# Editing an antibody Fv against the regulator Xre

A tyrosine in a loop between two helices is the landmark of this site on Xre, a helix-turn-helix transcriptional regulator from Sporomusaceae. The binder was an antibody Fv with a heavy chain (HC) and a light chain (LC). All structures and outcomes here were computed, and none was measured.

The target, which may be a single domain of the protein: MYIDYNAIGQRIKKIRKQKYFTQEKLAENLEVSTVYISQVENGKTKLSLEMLIRIASLLDTDPGYFITGVSYTTKDYLKSDIAQFLKDFPPEQRQLIIDIAKLITKYK

The starting Fv: VH: EVQLVESGGGLVQPGGSLRLSCAASGFTFSESSMHWVRQAPGKGLEWVAGINAEGGSAYYADSVKGRFTISADTSKNTAYLQMNSLRAEDTAVYYCARLADDDGLYFDYWGQGTLVTVSS VL: DIQMTQSPSSLSASVGDRVTITCRASQDRDDYLAWYQQKPGKAPKLLISWASSLESGVPSRFSGSGSGTDFTLTISSLQPEDFATYYCQQHYELPLTFGQGTKVEIK

Predicted structure:
């Protein structure tokens, strides 16, 4: 099992452009280089979970969308359902949860 | 050939409403970002609003937030600006403009403009 | 909001003159600057993006330079069709902001 960093990167790029962030503006707010942002968006770098959360916060976007490609119209609803679901799972099962999320994007 | 054609301008009293249209052709509208920029008589340019045609994410200048709504209809290749609670300071020529297809926030094509006059 | 200040507000020049217009941003915009030309009764026309990149179809007598906060538009040999108002625009972030304009008039 593995994380599809190319798909995550493409979704970050899509949302960044929709929010009218330039790569330079996003890099400035994250205190990283524009090269790093380009590498993330092209799937050339494995961003950390912390960095993914920071990007999601800056772009006002649910981090689950970047991972799975599934978006809901209300963030509070999605966060509440996901948080309650995840709290009952052992930490070692996170990869399985990611794989389930990827499968959901196929049936959208 | 890229074309942007505005319509819907006219004379309206303060507190009134108008809806401007921007009919687009010559490019893939659904992949574009469409904006409104206005110019008061004898004055400079002021960005008003922008929208991504796909997804409908809309952004506004502070001077028009809560009064203006930008929208796009991809089936008609048309962007709209609904202007409510109009004020005298909204009097301007309103241009629609297409955002360039690179990482910059500048406009490569502009329509001819439509005049909105808000006067009692 | 990022303020864009153009200098001069207006100028008079003769055909063949070298004309220089400056634009100053209130904060560093790197090379995220565009220049537009507007003739009376017409829409603005893009001349330059990325501080120095000439738009296709724009005559080579137009050039742009600068980065950070200070930018310059230069017309190397003014032609009759260049009498117009010129605007700079920062294209780094929303809200998009324009300079107040520089009117170039025939002397």
């Amino acid at each position: 099992m593995y994380i599809d960093y190319n798909a995550i990167g493409q979704r970050i790029k899509k949302i960044r452009k929709q929010k009218y962030f330039t790569q330079e503006k996003l890099a400035e707010n994250l205190e990283v280089s524009t090269v790093y942002i380009s590498q993330v968006e092209n799937g050339k770098t494995k961003l950390s979970l912390e960095m993914l959360i920071r990007i999601a916060s800056l772009l006002d976007t649910d981090p689950g969308y970047f991972i799975t490609g599934v978006s809901y119209t209300t963030k509070d609803y999605l966060k509440s359902d996901i948080a309650q679901f995840l709290k009952d799972f052992p930490p070692e099962q996170r990869q399985l949860i990611i794989d389930i999320a990827k499968l959901i994007t196929k049936y959208k | 050939e890229v074309q942007l054609v505005e319509s819907g301008g006219g004379l309206v009293q303060p507190g009134g409403s108008l809806r401007l249209s921007c009919a687009a052709s010559g490019f893939t509208f659904s992949e574009s970002s469409m904006h409104w920029v206005r110019q008061a008589p004898g004055k400079g340019l002021e960005w008003v609003a922008g929208i991504n045609a796909e997804g409908g994410s809309a952004y506004y200048a502070d001077s028009v937030k809560g009064r203006f709504t930008i929208s796009a209809d991809t089936s008609k290749n048309t962007a709209y600006l609904q202007m409510n609670s109009l004020r005298a300071e909204d009097t301007a020529v309103y241009y629609c403009a297409r955002l360039a297809d690179d990482d910059g926030l500048y406009f490569d094509y502009w329509g001819q403009g439509t005049l909105v006059t808000v006067s009692s | 909001d990022i303020q864009m200040t153009q200098s001069p507000s207006s100028l008079s020049a003769s055909v063949g003159d070298r004309v220089t217009i400056t634009c100053r941003a209130s904060q560093d915009r790197d090379d995220y600057l565009a220049w537009y030309q507007q003739k009376p009764g017409k829409a603005p026309k893009l001349l330059i993006s990325w501080a120095s990149s000439l738009e296709s179809g724009v005559p080579s007598r137009f050039s742009g330079s600068g980065s950070g906060t200070d930018f310059t538009l230069t017309i190397s040999s003014l032609q009759p069709e260049d009498f117009a108002t010129y605007y700079c625009q920062q294209h780094y972030e929303l809200p998009l902001t324009f300079g107040q304009g520089t009117k170039v008039e025939i002397k």

Residues are numbered sequentially along each chain, not by an antibody scheme. Binder residues carry HC or LC, and all others belong to the target.

In the starting model, the landmark Tyr20 formed hydrogen bonds with HC Ser33, HC His35 and the backbone of HC Ile51. HC Tyr59, HC Leu99, HC Leu105 and LC Leu94 packed around it. The heavy chain also reached Arg16, Gln18 and Lys19 on the preceding helix, while the light chain faced Glu24, Lys25 and Glu28 on the following one.

Each design made one edit to the best sequence so far, called the parent, and was compared with it.

## Design 1: LC Tyr92Asp

LC Tyr92, in CDR-L3, packed against Glu24 and Lys25 and made a hydrogen bond to Glu28. With aspartate in its place, predicted binding dropped, and the starting Fv remained the parent.

The variant could not be placed on the target with confidence, so its contacts were unknown. Losing the ring's packing surface while bringing a negative charge toward two glutamates was a plausible cause.

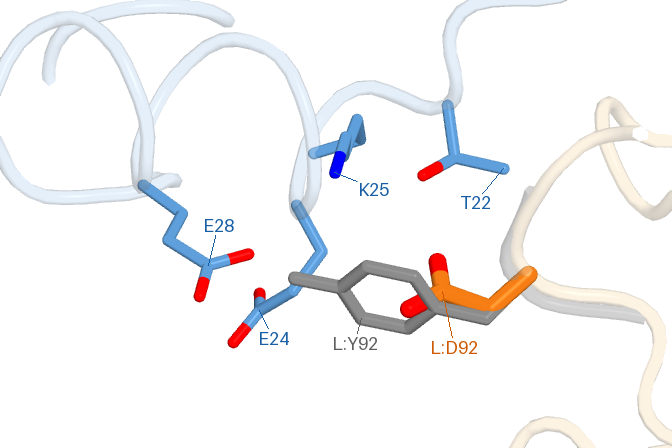
LC Tyr92Asp laid onto the parent's pose near Thr22, Glu24, Lys25 and Glu28, with the old side chain in gray, the new one in orange and target residues in blue. In every panel, a dashed line is a polar contact in that particular model; the text goes by what most predictions agree on, which may be fewer bonds.

## Design 2: HC Asp103Gly

HC Asp103, in CDR-H3, formed a salt bridge with Arg16, packed against Gln23 and hydrogen-bonded to that residue's backbone. The computed call on glycine was weaker binding, and the parent was kept.

No reliable pose emerged. Glycine has no side chain to pair with an arginine and also makes a loop more flexible, so either effect could have contributed.

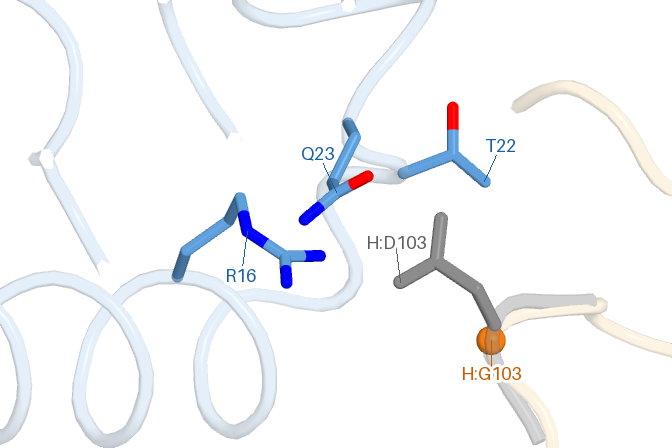
HC Asp103Gly laid onto the parent's pose, with Arg16, Thr22 and Gln23.

## Design 3: HC Ser57Leu

HC Ser57, in CDR-H2, only grazed Gln18. The verdict on leucine was essentially unchanged predicted binding, so the edit was not carried forward.

The longer side chain did pack against Gln18. A hydrophobic group resting on a flexible, polar residue at the edge of a site may bury too little surface to matter.

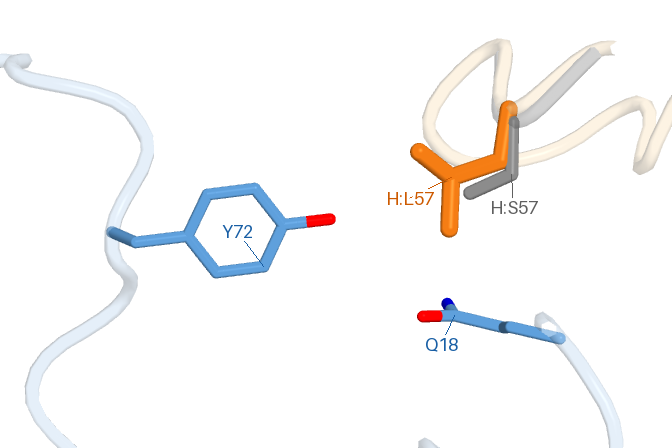
HC Ser57Leu, shown with Gln18 and Tyr72.

## Design 4: HC Ser57Thr

The same serine, with its faint contact to Gln18, became threonine, which keeps the hydroxyl and adds a methyl group. Predicted binding stayed about level, and the parent stood.

Threonine also just brushed Gln18. The extra methyl apparently found nothing useful to fill.

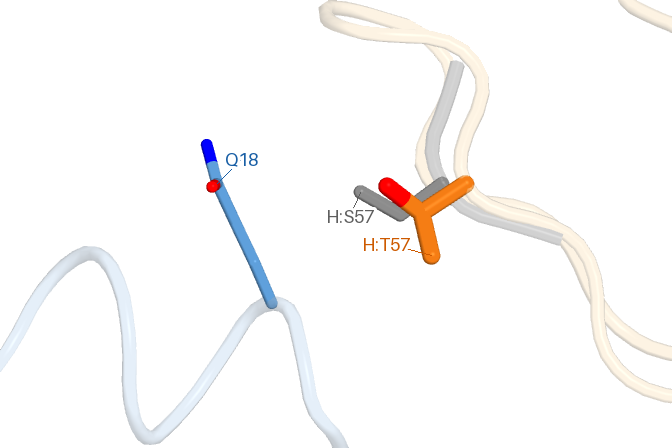
HC Ser57Thr beside Gln18.

## Design 5: LC Tyr92Leu

This edit exchanged the tyrosine that lay against Glu24 and Lys25 and bonded to Glu28 for an aliphatic side chain. The call was far better predicted binding, and this design became the parent.

LC Leu92 kept the packing on Glu24 and Lys25, gave up the bond to Glu28 and showed a backbone hydrogen bond to Thr22. Glutamate and lysine have nonpolar stems beneath their charged tips, and leucine may have fitted those stems better than the bulkier ring did. The contacts alone did not account for so large a gain.

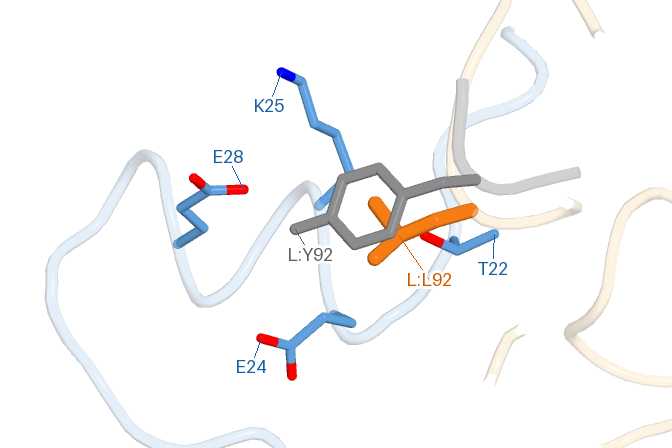
LC Tyr92Leu among Thr22, Glu24, Lys25 and Glu28.

## Design 6: LC Asp30Tyr

LC Asp30, in CDR-L1, sat close to Glu24, one negative charge beside another. The computed verdict on tyrosine was improved binding. The edit joined LC Leu92 in a new parent.

LC Tyr30 packed against Glu24 and Glu28 and made a hydrogen bond to Glu28. The edit probably helped in two ways, by removing a repulsion and by adding contacts, although this one substitution could not separate them.

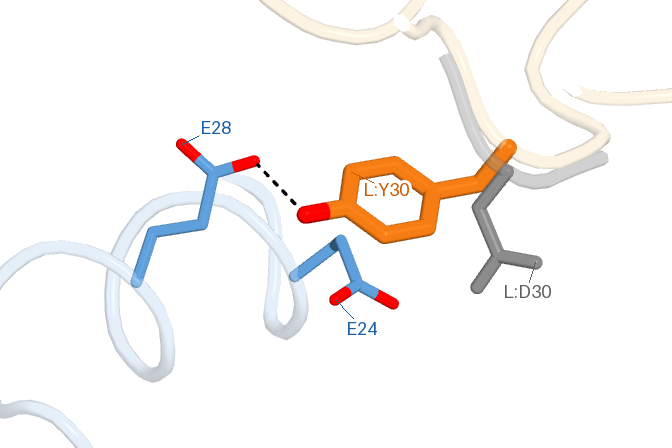
LC Asp30Tyr with Glu24 and Glu28.

## Design 7: LC Glu93Asp

LC Glu93, in CDR-L3, packed against Lys25 and formed a salt bridge with it. With the acid shortened by one carbon, predicted binding held roughly steady, and glutamate was retained.

Aspartate preserved both the packing and the salt bridge. Lysine is long and flexible, which likely let it meet a carboxylate at either distance.

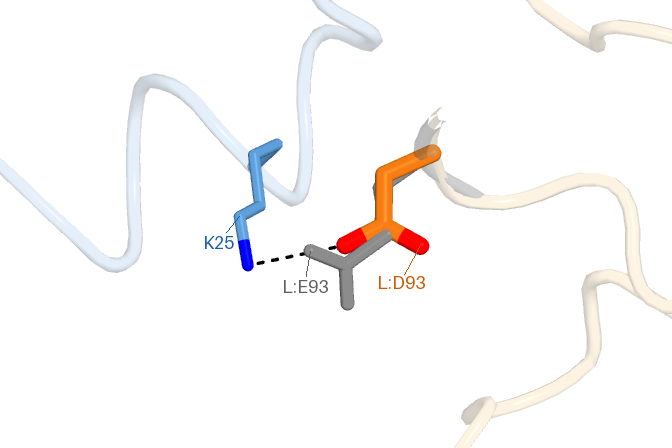
LC Glu93Asp next to Lys25.

## Design 8: HC Ser57Leu

Leucine was tried again at HC Ser57, which still scarcely reached Gln18, now in a parent carrying two light-chain edits. The computed call was no real difference, and serine stayed.

As before, leucine packed against Gln18. The changes across the interface did not seem to make this contact any more valuable.

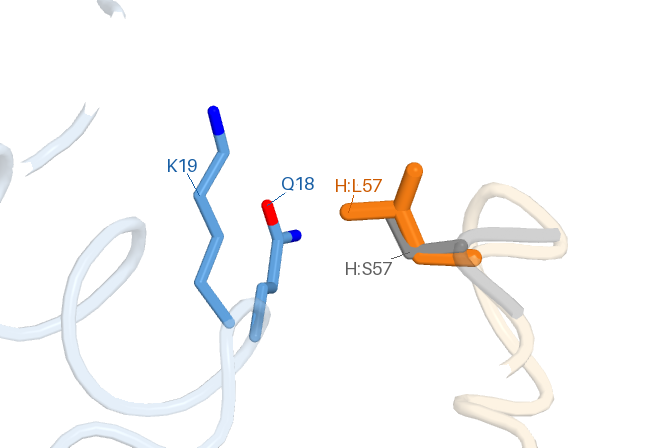
HC Ser57Leu with Gln18 and Lys19.

## Design 9: HC Asp103Asn

HC Asp103, the partner of Arg16 and Gln23, was replaced by asparagine, which has nearly the same shape but no charge. The verdict was reduced predicted binding, and the edit was discarded.

Asparagine hydrogen-bonded to Arg16 and Gln23 and still packed against Gln23, but the salt bridge was gone. Because size and neighbors were preserved, this comparison pointed to the negative charge itself as the useful feature.

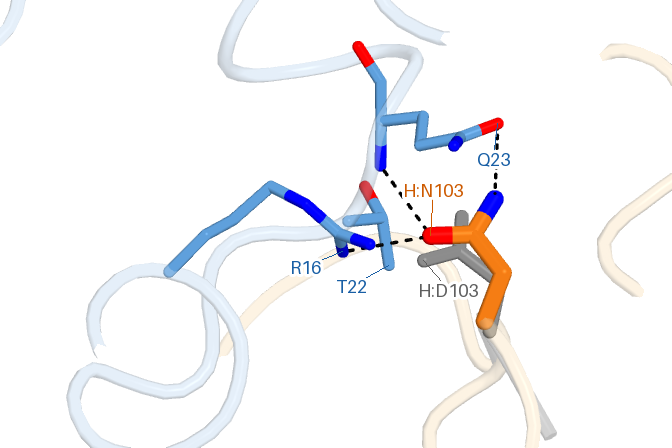
HC Asp103Asn with Arg16, Thr22 and Gln23.

## Design 10: HC Asp103Ser

The aspartate bridging to Arg16 and touching Gln23 next became a small, neutral serine. Predicted binding fell sharply, leaving the parent in place.

The modelled pose was too uncertain to read contacts from. Serine lacks both the charge and the reach of aspartate, which may be why it fared worse than asparagine. Glycine, asparagine and serine had all removed the charge, and all had lowered predicted binding.

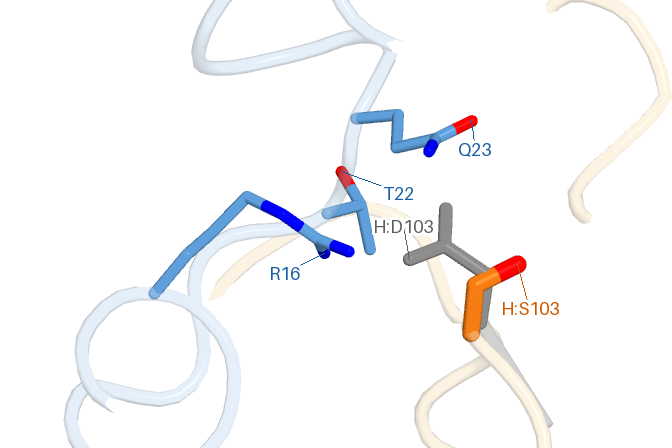
HC Asp103Ser laid onto the parent's pose, with Arg16, Thr22 and Gln23.

## Design 11: HC Ser33Gly

HC Ser33, in CDR-H1, packed against Tyr20 and formed a hydrogen bond with it. The call on glycine was far worse predicted binding, and the parent was unchanged.

This variant also lacked a trustworthy pose. Removing the serine side chain presumably took away both a polar partner for Tyr20 and part of the wall around it. Even a small residue can matter greatly in a closely fitted pocket.

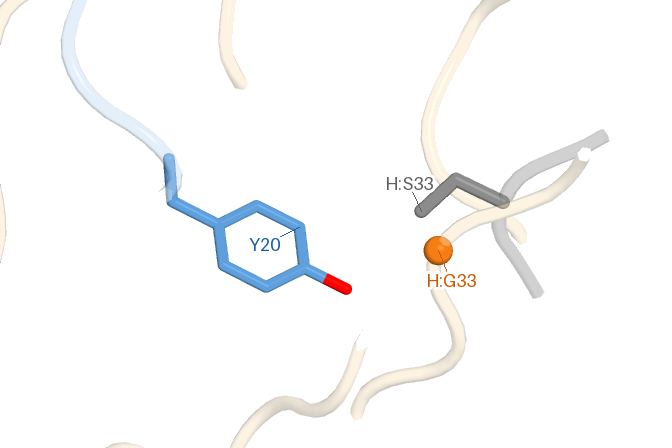
HC Ser33Gly beside Tyr20.

## Design 12: LC Leu92Tyr

LC Leu92 packed against Glu24 and Lys25, with its backbone bonded to Thr22. This edit restored the original tyrosine, now alongside LC Tyr30. The computed verdict was reduced binding, so leucine was kept.

Tyrosine retained all of those contacts and added a hydrogen bond to Glu28, which showed that more contacts need not make a better design. Since the Thr22 bond was present with either residue, it could not explain leucine's advantage. Side-chain fit was the likelier reason.

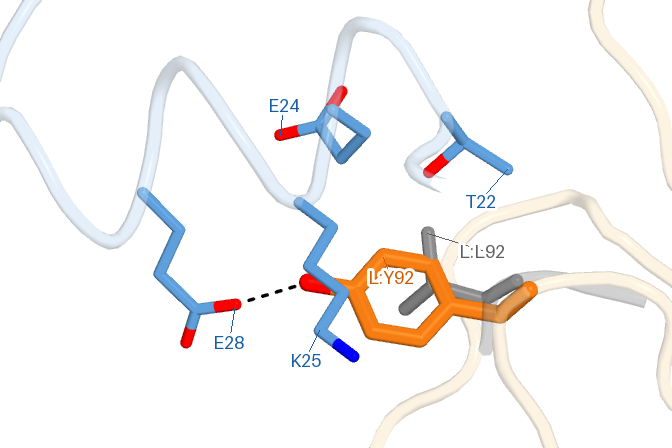
LC Leu92Tyr among Thr22, Glu24, Lys25 and Glu28.

## Design 13: LC Leu92Ile

The leucine lying on Glu24 and Lys25 was swapped for its isomer, which branches closer to the backbone. Predicted binding declined, and the parent was retained.

Isoleucine kept the backbone bond to Thr22 and the packing on Glu24 but no longer touched Lys25. LC Tyr30 also lost its packing and hydrogen bond with Glu28, bonding to Glu24 instead. Hydrophobicity alone seemed insufficient here, as the branch point affected both this residue's contacts and those of a neighbor.

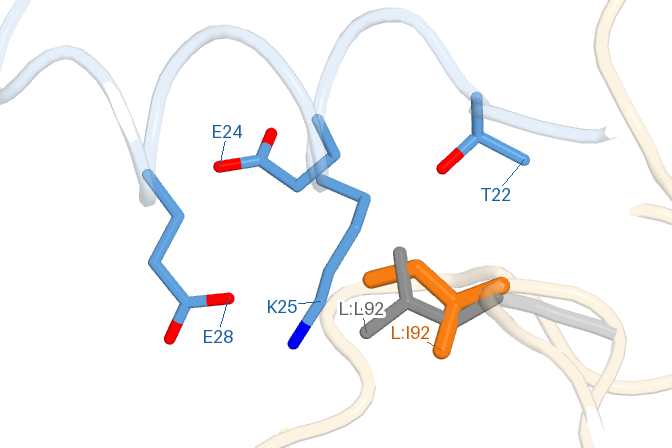
LC Leu92Ile with Thr22, Glu24, Lys25 and Glu28.

## Design 14: LC Leu92Glu

Glutamate was next to replace the leucine that contacted Thr22, Glu24 and Lys25. The computed call was much weaker binding, and the edit was dropped.

LC Glu92 kept those contacts and added a hydrogen bond to the backbone of Lys25, but its charge lay close to Glu28 and it formed no salt bridge with the lysine. Repulsion probably outweighed the new bond, in line with the earlier result for aspartate at this position.

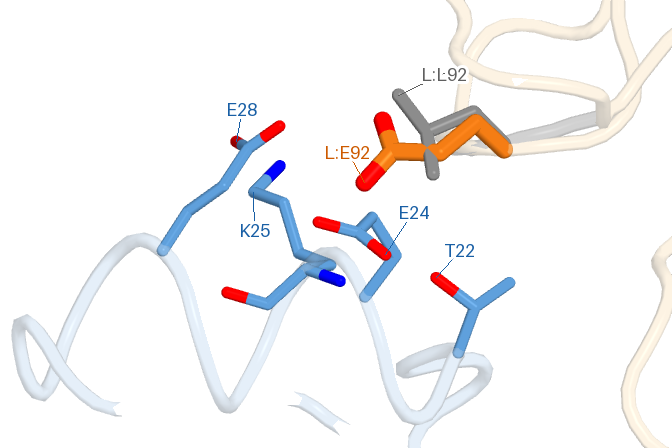
LC Leu92Glu with Thr22, Glu24, Lys25 and Glu28.

## Design 15: LC Tyr32Arg

LC Tyr32, in CDR-L1, packed against Thr22 and Glu24 and, in this parent, hydrogen-bonded to the backbone of Glu24. The verdict on arginine was improved predicted binding, and the design became the new parent.

Arginine kept the packing on both residues and traded the hydrogen bond for a salt bridge with Glu24. Elsewhere, LC Asp31 came close to the like charge of Glu24, and HC Asp101 lost a salt bridge with Lys17. HC Asn52 stopped packing against Gln18, as did HC Asp103 against Gln23. The new charge pair, with the packing preserved, apparently more than repaid these costs.

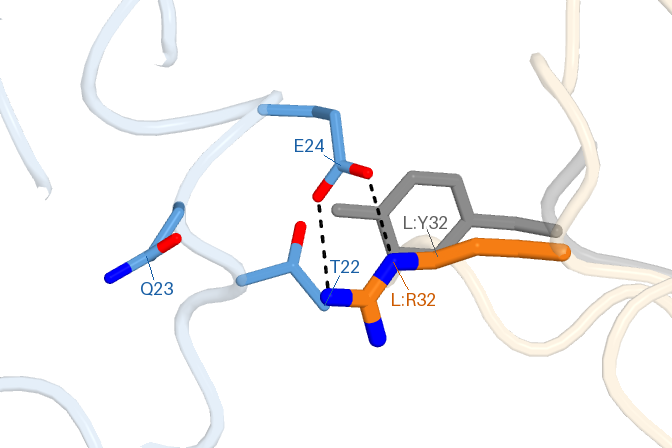
LC Tyr32Arg with Thr22, Gln23 and Glu24.

## Design 16: HC Ser57Leu

HC Ser57, still in marginal contact with Gln18, was changed to leucine in the parent carrying LC Arg32. Predicted binding stayed about level, and the edit was not adopted.

Leucine now packed against both Gln18 and Lys19, and HC Asn52 regained its packing on Gln18. As with the earlier parents, extra contact along this polar edge seemed to be worth little.

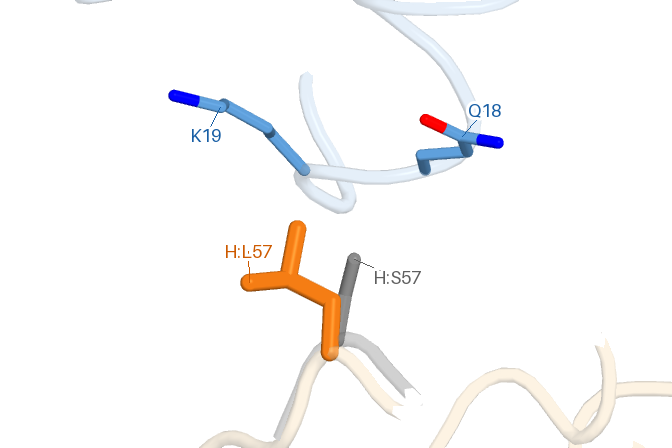
HC Ser57Leu alongside Gln18 and Lys19.

## The best design

Design 15 was the best overall, combining LC Tyr92Leu, LC Asp30Tyr and LC Tyr32Arg with the original heavy chain. Its predicted binding was far better than that of the starting Fv, although confidence in the modelled interface was only moderate.

Its sequence: VH: EVQLVESGGGLVQPGGSLRLSCAASGFTFSESSMHWVRQAPGKGLEWVAGINAEGGSAYYADSVKGRFTISADTSKNTAYLQMNSLRAEDTAVYYCARLADDDGLYFDYWGQGTLVTVSS VL: DIQMTQSPSSLSASVGDRVTITCRASQDRYDRLAWYQQKPGKAPKLLISWASSLESGVPSRFSGSGSGTDFTLTISSLQPEDFATYYCQQHLELPLTFGQGTKVEIK

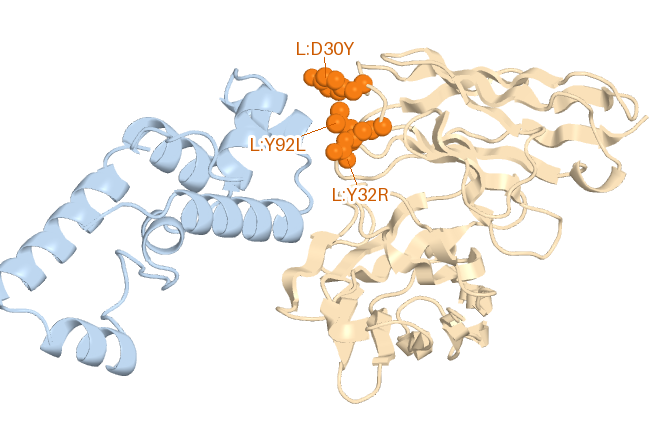
The whole final complex, with the target in pale blue, the binder in pale orange and the side chains that differ from the start as orange spheres.

## What this target wants from a binder

The predictions favored an intact pocket around Tyr20, with hydrogen bonds from HC Ser33 and HC His35 and packing from HC Tyr59, HC Leu99, HC Leu105 and LC Leu94. Of these, only HC Ser33 was edited, so the case for the others rested on modelled contacts alone.

They also favored matching each charged residue with its opposite. Arg16 called for the aspartate at HC 103, Lys25 accepted either acid at LC 93, and Glu24 paired well with arginine at LC 32. Along the helix bearing Glu24, Lys25 and Glu28, the preferred packing came from tyrosine at LC 30 and leucine at LC 92, where both isoleucine and tyrosine did less well.

The predictions argued against acids at LC 30 or LC 92, neutral residues at HC 103 and glycine at HC 33. Added bulk at HC 57 brought no expected benefit. Overall, they favored side chains of the right shape and charge over those that simply touched more of the target.